Substitutions in a minibinder against a bacterial colicin

Target, colicin (possibly a single domain of it): MIENKKKLPDWLRLCASLALLGEIYPNIRMVALKLVNKTLILRYYLDREPTEYDFDSIEVVEMEISSLTTRDEILHSNVECLYSNLPIGKLDYLDGAIYARREYNN

Starting binder: QKTPSAIRKELRAKAKRAIQTLKEQNKYGKVLEVFRFYKTMFRLMREYERNGRRYSLDELEEEAKKIIERNFLNQ

Co-folded model of the target and the binder:
């Protein structure tokens, strides 16, 4: 039974991918999304502890996603910046990852 | 004189309110145009801060208008 497996809507995957154009920087390991009850979670996994720069950057992406969507699609959104040194295949990609950094030294 | 951090927070709040207001008014055709204006301002802030240049919201708005007009005319 796979009814509990959730998948990002195609419209959200597209909007988020467009919002990330020109916004990826080397410290981002993965960008993952979750959408529940019109509430979006946008999560960065970073290769260092988050700073003000990371929160400033992710909020611009959050705002672009908001500009591409309606209130019926997304009503609220939250951003998360998390440091992790886990292998990239072990990161919780939520409802789906839209960016994963190529990594060699796992 | 406001700090760069305070200006960034004010700009984000202003952009979010503008987008929300347009959506509430069902003016979705203008949302992307308004967002592009604010995104240009965010990118200017990043450039100015990298170069150690001071700025104000008014200066960001005026320069962003010039950039957007220039890009439109160069199409």
């Amino acid at each position: 039974m796979i009814e509990n497996k959730k998948k990002l809507p195609d419209w959200l995957r597209l909007c988020a991918s467009l919002a990330l154009l020109g916004e990826i920087y080397p410290n981002i390991r993965m960008v993952a999304l979750k959408l529940v009850n019109k509430t979006l979670i946008l999560r960065y996994y970073l290769d260092r502890e988050p700073t003000e720069y990371d929160f400033d950057s992710i909020e611009v992406v959050e705002m672009e996603i908001s500009s591409l969507t309606t209130r019926d699609e997304i009503l609220h959104s939250n951003v998360e910046c998390l440091y992790s040194n886990l292998p990239i295949g072990k990161l919780d990609y939520l409802d789906g990852a839209i960016y994963a950094r190529r990594e060699y030294n796992n | 004189q406001k700090t760069p951090s305070a200006i960034r927070k004010e700009l984000r709040a202003k952009a979010k309110r503008a987008i929300q207001t347009l959506k509430e008014q069902n003016k979705y055709g203008k949302v992307l145009e308004v967002f592009r204006f604010y995104k240009t301002m965010f990118r200017l802030m990043r450039e100015y801060e990298r170069n150690g240049r001071r700025y104000s919201l008014d200066e960001l708005e005026e320069e962003a208008k010039k950039i957007i007009e220039r890009n439109f005319l160069n199409q």

All structures and outcomes here were computed, so every statement about binding is a prediction with no measurement behind it.

Candidate 1. Ile19→Gln + Val31→Asn was made in the starting binder, which served as the first reference. Ile19, on the binder's first helix, had grazed target Met63 and Ser66, while Val31, on the second, had rested against target Ser67. The pair was expected to reduce affinity, and the reference stood. Gln19 met Met63, but Asn31 only skimmed the serines, and the binder's bonds around target Glu52 and Glu59 rearranged. Partly burying polar amides without hydrogen-bond partners may have been the cost.

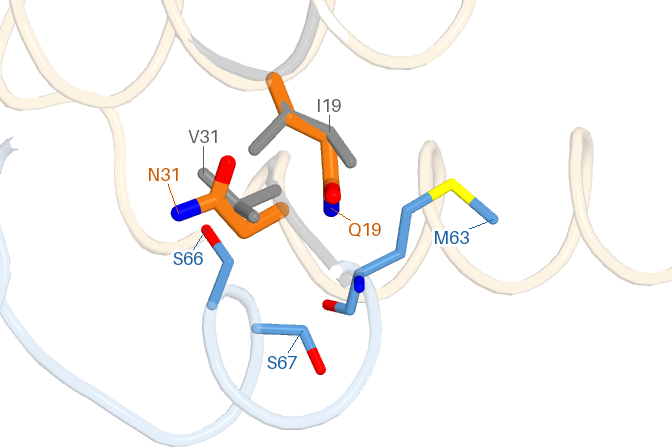
Ile19→Gln + Val31→Asn near target Met63, Ser66 and Ser67, with the old binder laid onto the new pose, old side chains gray, new ones orange and target residues blue. The close-ups each come from a single predicted structure, whose polar contacts are dashed; the text follows the consensus of the predictions, so the two can differ.

Candidate 2. Arg8→Phe + Lys16→Glu + Phe35→Tyr changed three contacting residues. Binder Arg8 had formed salt bridges with target Glu52 and Asp56, and Lys16 with target Glu59 and Glu62. Binder Phe35 had lain against target Met63, Glu64 and Ser67. Predicted affinity was reduced. Tyr35 kept those contacts and hydrogen-bonded to the backbone of target Val60, and Phe8 touched Asp56 and Val60, but Glu16 had no lasting partner. Losing positive charge opposite an acidic helix probably outweighed the gains.

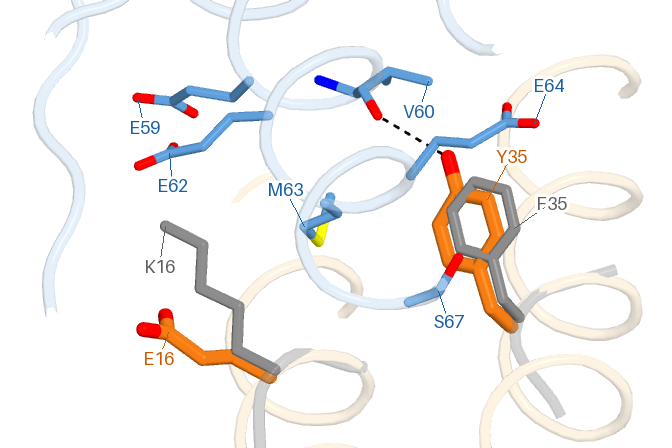
Phe35→Tyr + Lys16→Glu beside target Glu59, Val60, Glu62 and Met63.

Candidate 3. In Ala15→Leu + Val31→Tyr + Phe35→Asn, the replaced residues had all faced one target helix: binder Ala15 at Met63, Val31 at Ser67, and Phe35 across both. A large reduction in affinity was expected, and no reliable complex emerged. Enlarging two small side chains while removing a broad ring may have spoiled the fit between the helices.

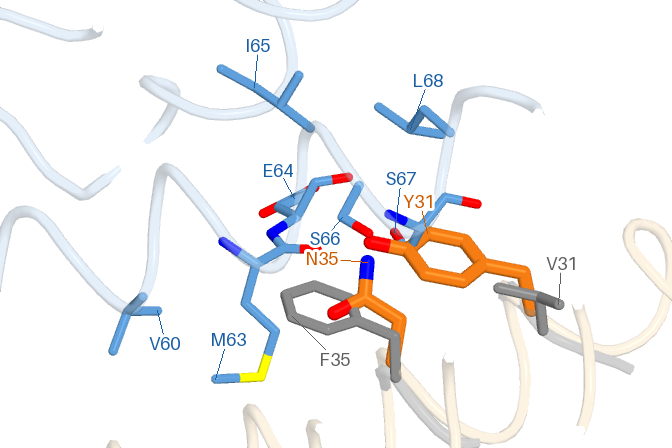
Phe35→Asn + Val31→Tyr laid onto the earlier design's pose, near target Met63, Glu64 and Ser67.

Candidate 4. Lys23→Trp + Glu24→Asp altered the binder's first helix opposite a target loop. Lys23 had hydrogen-bonded to target Ser66 and the Thr69 backbone and leaned on target Arg71, which binder Glu24 just reached. These substitutions were expected to reduce affinity sharply. The binder could not be placed with confidence, plausibly because a rigid indole could not reach backbone oxygens as a flexible, charged side chain had.

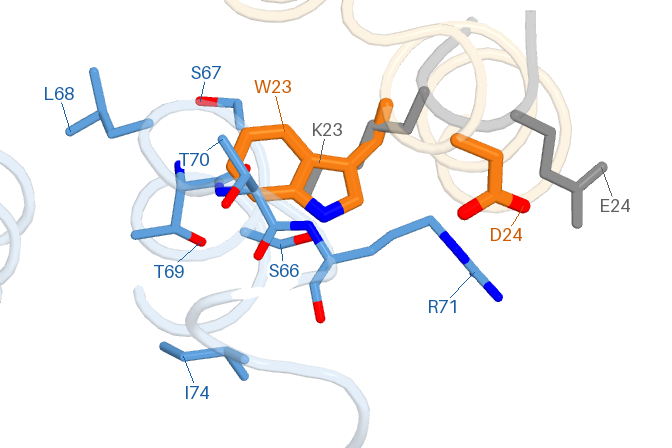
Lys23→Trp + Glu24→Asp laid onto the earlier design's pose, by target Ser66, Thr69 and Arg71.

Candidate 5. Lys23→Arg + Lys39→Met + Arg46→Asp replaced three basic binder residues. Lys23 had bonded to target Ser66 and Thr69, Lys39 had paired with target Glu23 and Glu64, and Arg46 with that same Glu23. Expected affinity fell steeply, and the binding position became uncertain. Arginine preserved the charge at binder position 23, so the likelier cause was removing partners of target Glu23 and putting an acid near it.

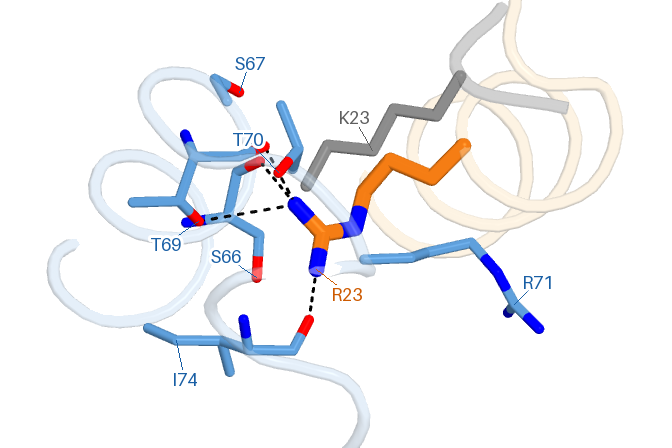
Lys23→Arg near target Ser66, Thr69, Thr70 and Arg71.

Candidate 6. Lys23→Thr + Tyr28→Ser shortened two binder side chains. Lys23 had reached target Ser66 and Thr69, while Tyr28 had covered target Thr70 and hydrogen-bonded to the Arg71 backbone. The combination was expected to reduce affinity greatly. No dependable pose was found, and both replacements were probably too short to hold the target loop.

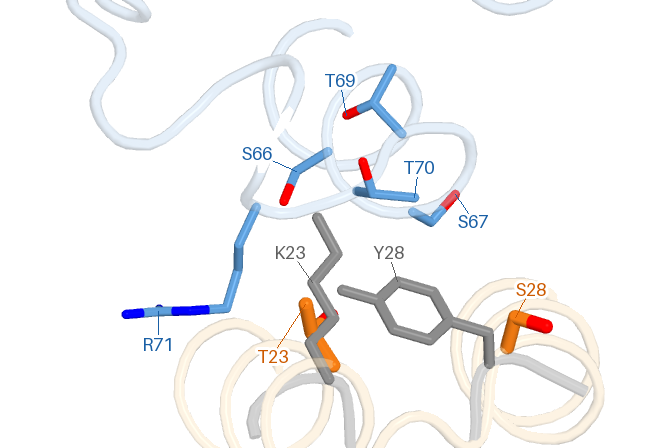
Lys23→Thr + Tyr28→Ser laid onto the earlier design's pose, near target Ser66, Thr69, Thr70 and Arg71.

Candidate 7. Tyr28→Met + Lys39→Asn fell on the binder's second helix, where Tyr28 had engaged target Thr70 and Arg71, and Lys39 had bridged target Glu23 and Glu64. The prediction was for much reduced affinity, with the complex left ill defined. Methionine lacks the hydroxyl and asparagine the charge, so two separate attachments may have weakened together.

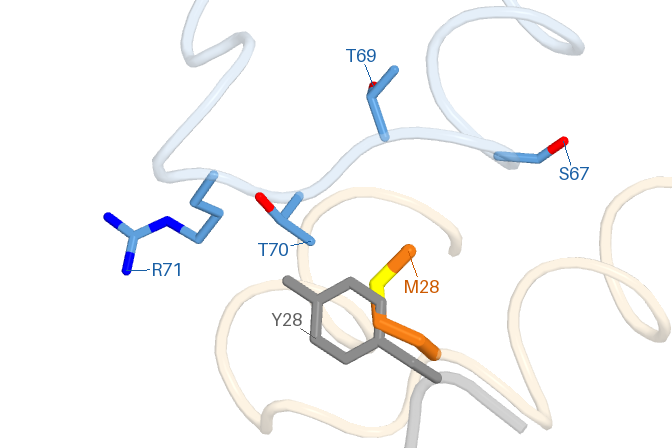
Tyr28→Met beside target Thr70 and Arg71.

Candidate 8. Arg8→Leu + Ala15→Val lay on the binder's first helix. Arg8 had paired with target Glu52 and Asp56, and Ala15 had touched target Met63. Here the expected reduction in affinity was large. Leu8 still touched Asp56, without salt bridges, and Val15 still met Met63. Binder Tyr38 replaced Phe42 against Met63, and binder Arg46 lost target Glu23. The branched valine may have nudged the helices out of place, compounding the lost charge.

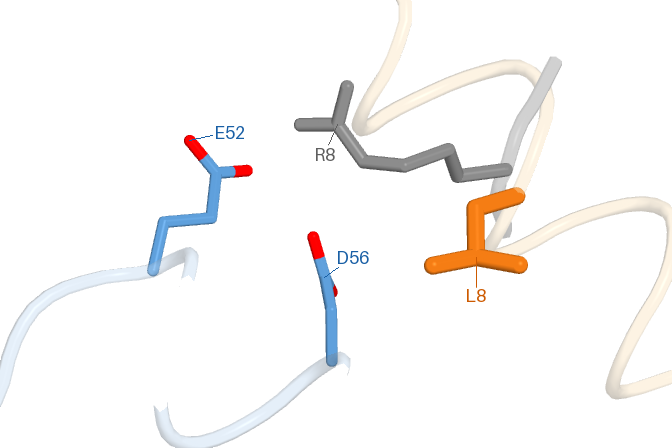
Arg8→Leu opposite target Glu52 and Asp56.

Candidate 9. Before Val31→Phe + Arg43→Glu, binder Val31 had sat against target Ser67, and Arg43 had formed a salt bridge with target Glu23. This candidate was expected to reduce affinity. Phe31 reached no new partner despite its size, Glu43 made no persistent contact, and the bonds around target Glu52 shifted as in candidate 1. Charge reversal near Glu23 was a plausible cause.

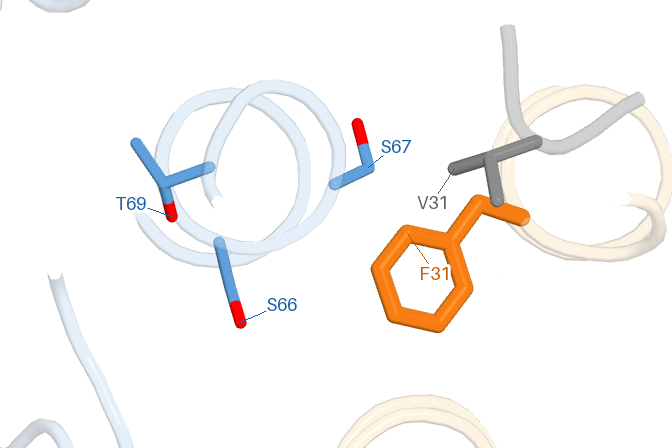
Val31→Phe near target Ser66, Ser67 and Thr69.

Candidate 10. Arg8→Leu + Val31→Ile + Phe35→Lys involved binder Arg8, the partner of target Glu52 and Asp56, along with Val31 and Phe35, which together had covered target Met63, Glu64 and Ser67. Affinity was expected to drop severely, and no trustworthy pose remained. Since Leu8 had allowed a pose in candidate 8, suspicion fell more on the other two, especially a charge replacing the ring over Met63.

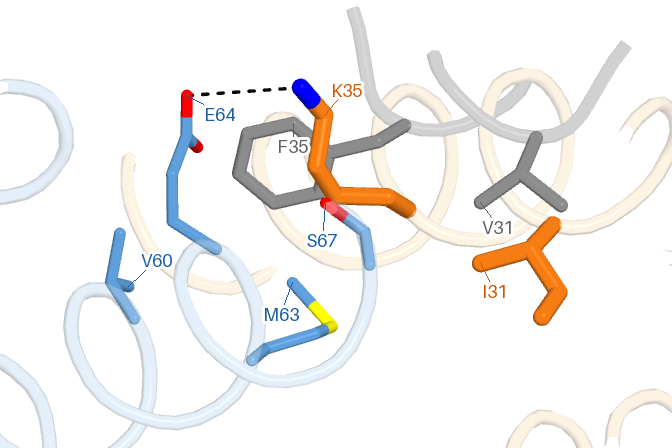
Phe35→Lys + Val31→Ile facing target Met63, Glu64 and Ser67.

Candidate 11. Tyr28→Asp + Arg46→Phe replaced the binder tyrosine that had held target Thr70 and Arg71 and an arginine that had paired with target Glu23. Reduced affinity was the prediction. Asp28 only brushed Thr70, while Phe46 settled against target Tyr53 and Asp56, and binder Arg43 bonded to the backbone of target Gly22. These gains apparently did not repay the lost loop contact and salt bridge.

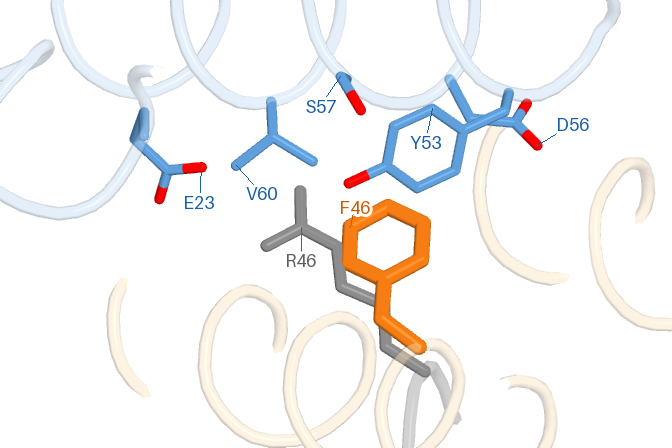
Arg46→Phe among target Glu23, Tyr53 and Asp56.

Candidate 12. Arg8→Lys + Tyr28→Lys + Phe35→Tyr spanned the interface. Binder Arg8 had met target Glu52 and Asp56, Tyr28 the loop at Thr70 and Arg71, and Phe35 the helix around Met63. The set was expected to reduce affinity substantially, leaving no convincing arrangement of the chains. The other substitutions being conservative, lysine near the positive target Arg71 was a reasonable suspect.

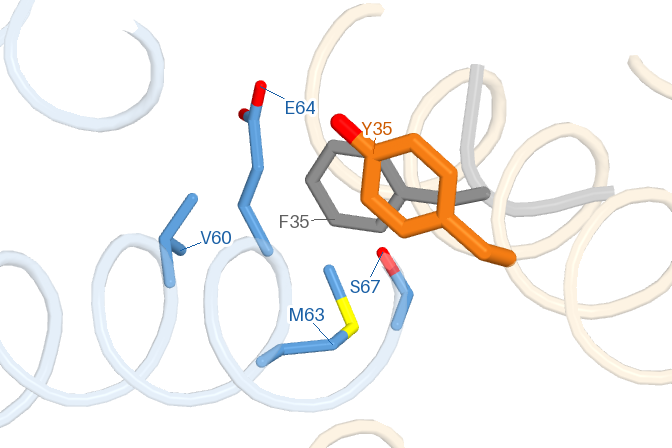
Phe35→Tyr near target Val60, Met63, Glu64 and Ser67.

Candidate 13. Lys16→Glu + Phe35→Tyr + Phe42→Trp surrounded target Met63, which all three original binder residues had touched. Lys16 had also paired with target Glu59 and Glu62, and Phe42 had contacted target Val60. Computed affinity was greatly reduced, and the pose was unresolved. Candidate 2 had kept a pose with the first two substitutions, hinting that the bulky tryptophan added crowding to charge repulsion.

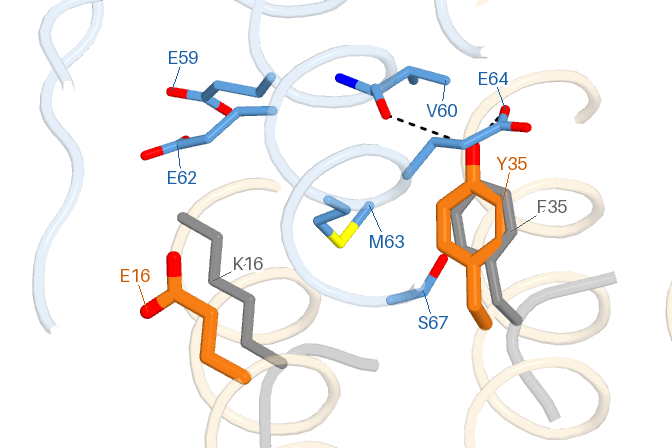
Phe35→Tyr + Lys16→Glu by target Glu59, Glu62, Met63 and Glu64.

Candidate 14. Leu32→Met + Tyr38→Phe changed the binder's second helix, where Leu32 had lain against target Ser67 and Leu68, and Tyr38 had made no regular contact. The pair was expected to enhance affinity and became the reference. Met32 kept the same partners and Phe38 still had none, so the contacts did not explain the gain.

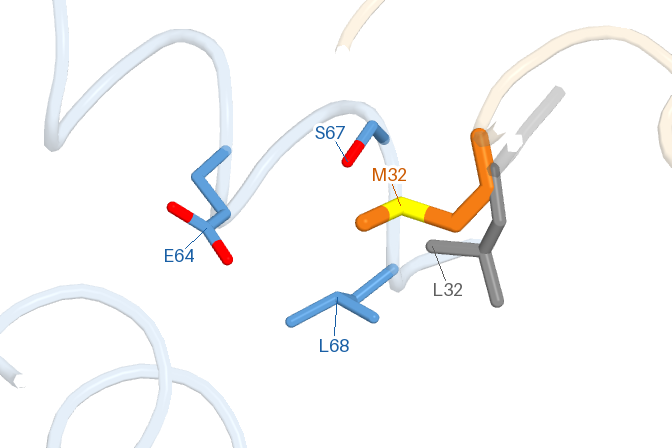
Leu32→Met beside target Glu64, Ser67 and Leu68.

Candidate 15. Lys23→Arg + Val31→Ala was made in that reference. Binder Lys23 had bonded to target Ser66 and Thr69, and Val31 had pressed on target Ser67. Affinity was expected to be greatly enhanced, and both substitutions were carried forward. Arg23 hydrogen-bonded to the backbones of target Ser66, Thr69, Thr70 and Ile74, while Ala31 only just reached Ser67 and binder Met32 lost that contact. The guanidinium, with its several donors, probably suited the loop's backbone oxygens, and alanine may have made room. The same arginine in candidate 5 had presumably been outweighed by its companions.

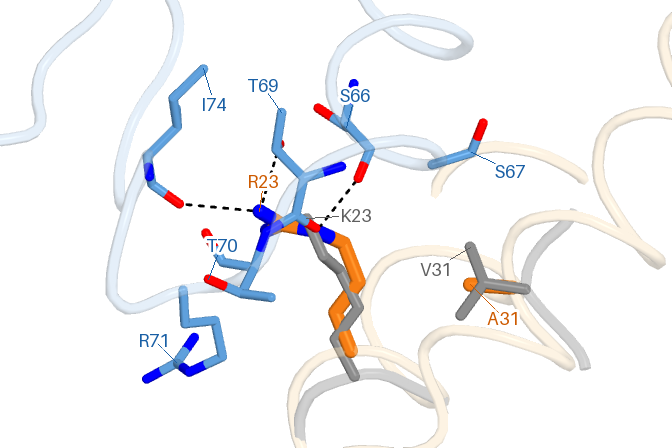
Lys23→Arg + Val31→Ala near target Ser66, Ser67, Thr69, Thr70 and Ile74.

Candidate 16. Tyr28→Asn + Phe42→Arg replaced two binder aromatics, Tyr28 at target Thr70 and Arg71, and Phe42 at target Val60 and Met63. Expected affinity was essentially unchanged, so the reference was kept. Asn28 made only glancing contact with the loop, whereas Arg42 formed salt bridges with target Glu23 and Asp56 and still touched Val60. A loss at one site may have cancelled a gain at the other.

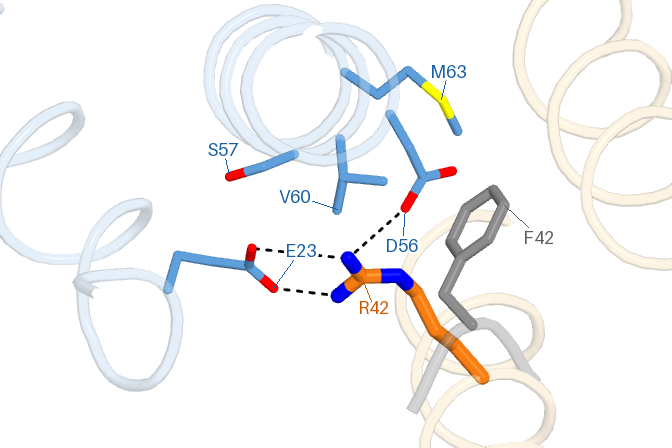
Phe42→Arg among target Glu23, Asp56, Val60 and Met63.

Candidate 17. Lys16→Pro + Glu24→Val + Arg43→Ala acted on lighter contacts. In this reference, binder Lys16 had only skirted target Glu59, Glu62 and Met63, Glu24 had grazed target Arg71, and Arg43 had bonded to the backbone of target Leu21. A steep reduction in affinity was predicted, with no credible pose. Proline probably disrupted the binder's first helix.

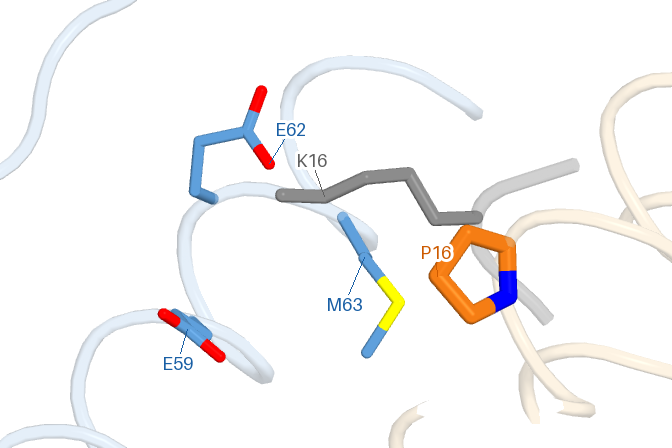
Lys16→Pro opposite target Glu59, Glu62 and Met63.

Candidate 18. Of the binder residues replaced in Gln1→Asn + Phe37→Ile + Phe42→Arg, only Phe42 had made consistent contact, with target Val60 and Met63. The trio was expected to enhance affinity and became the reference. Arg42 paired with target Asp56, which binder Arg8 released, and stayed against Val60. Binder Phe35 gained Val60, and Phe38 gained both Val60 and Met63. Arginine seemed to suit this boundary between acidic and nonpolar surface, although Asn1 and Ile37, without lasting target contacts, could have contributed indirectly.

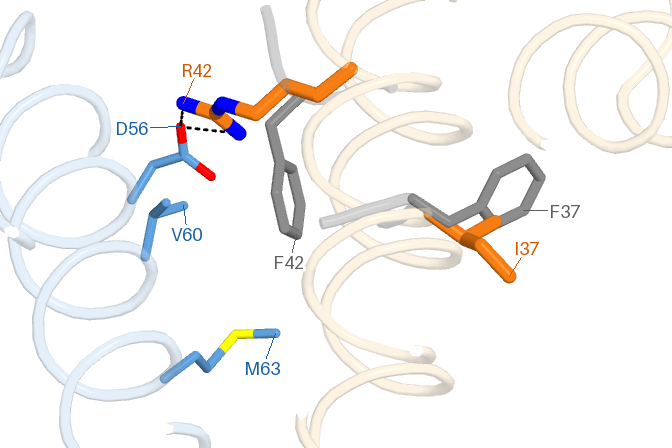
Phe42→Arg + Phe37→Ile, shown with target Asp56, Val60 and Met63.

Candidate 19. Ile19→Leu + Arg23→Asn changed binder Ile19, in faint contact with target Met63 and Ser66, and Arg23, which had bonded along the target backbone from Ser66 to Ile74. The expected result was heavily reduced affinity, and the placement became unreliable. Asparagine probably lacked the reach and charge to hold the loop.

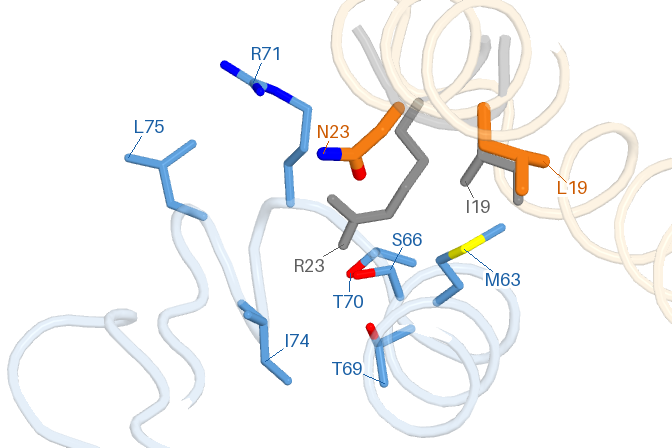
Arg23→Asn + Ile19→Leu laid onto the earlier design's pose, near target Met63, Ser66, Thr69 and Ile74.

The best design overall was candidate 18, with a confidently modelled interface and much higher expected affinity than the start. It carried Gln1→Asn + Lys23→Arg + Val31→Ala + Leu32→Met + Phe37→Ile + Tyr38→Phe + Phe42→Arg.

Final binder: NKTPSAIRKELRAKAKRAIQTLREQNKYGKAMEVFRIFKTMRRLMREYERNGRRYSLDELEEEAKKIIERNFLNQ

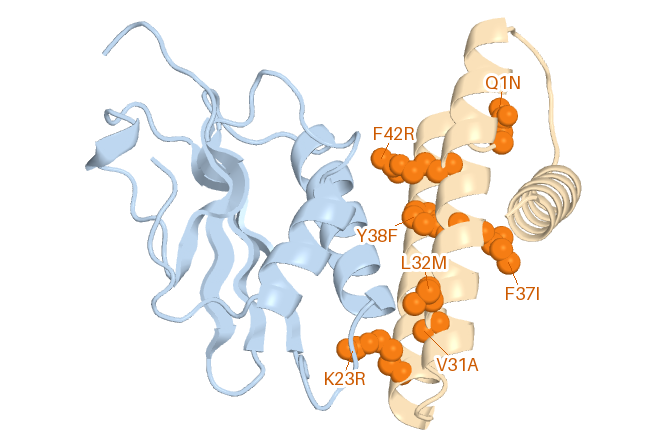
The whole final complex, with the target pale blue, the binder pale orange and side chains that differ from the start as orange spheres.

No substitution was tested alone, so preferences at single positions remained inferences. At the target's Ser66 to Ile74 stretch, the predictions favored a long, positive hydrogen-bond donor at binder position 23, preferably arginine, with Tyr28 holding target Thr70 and Arg71. Over target Val60 and Met63 they favored the rings of binder Phe35 and Phe38, with small residues nearby at positions 15 and 31.

Around that nonpolar center, the target's acids called for positive charge. In the final model, binder Lys9 met target Glu52, Arg12 met Asp56 and Glu59, Lys16 met Glu59, Lys39 met Glu23 and Glu64, and Arg42 met Asp56. The predictions disfavored acids at binder positions 16, 43 and 46, loss of the charge at 39, short or aromatic residues at 23, nonaromatic polar residues at 35, added bulk at 15 or 31, and proline within the first helix.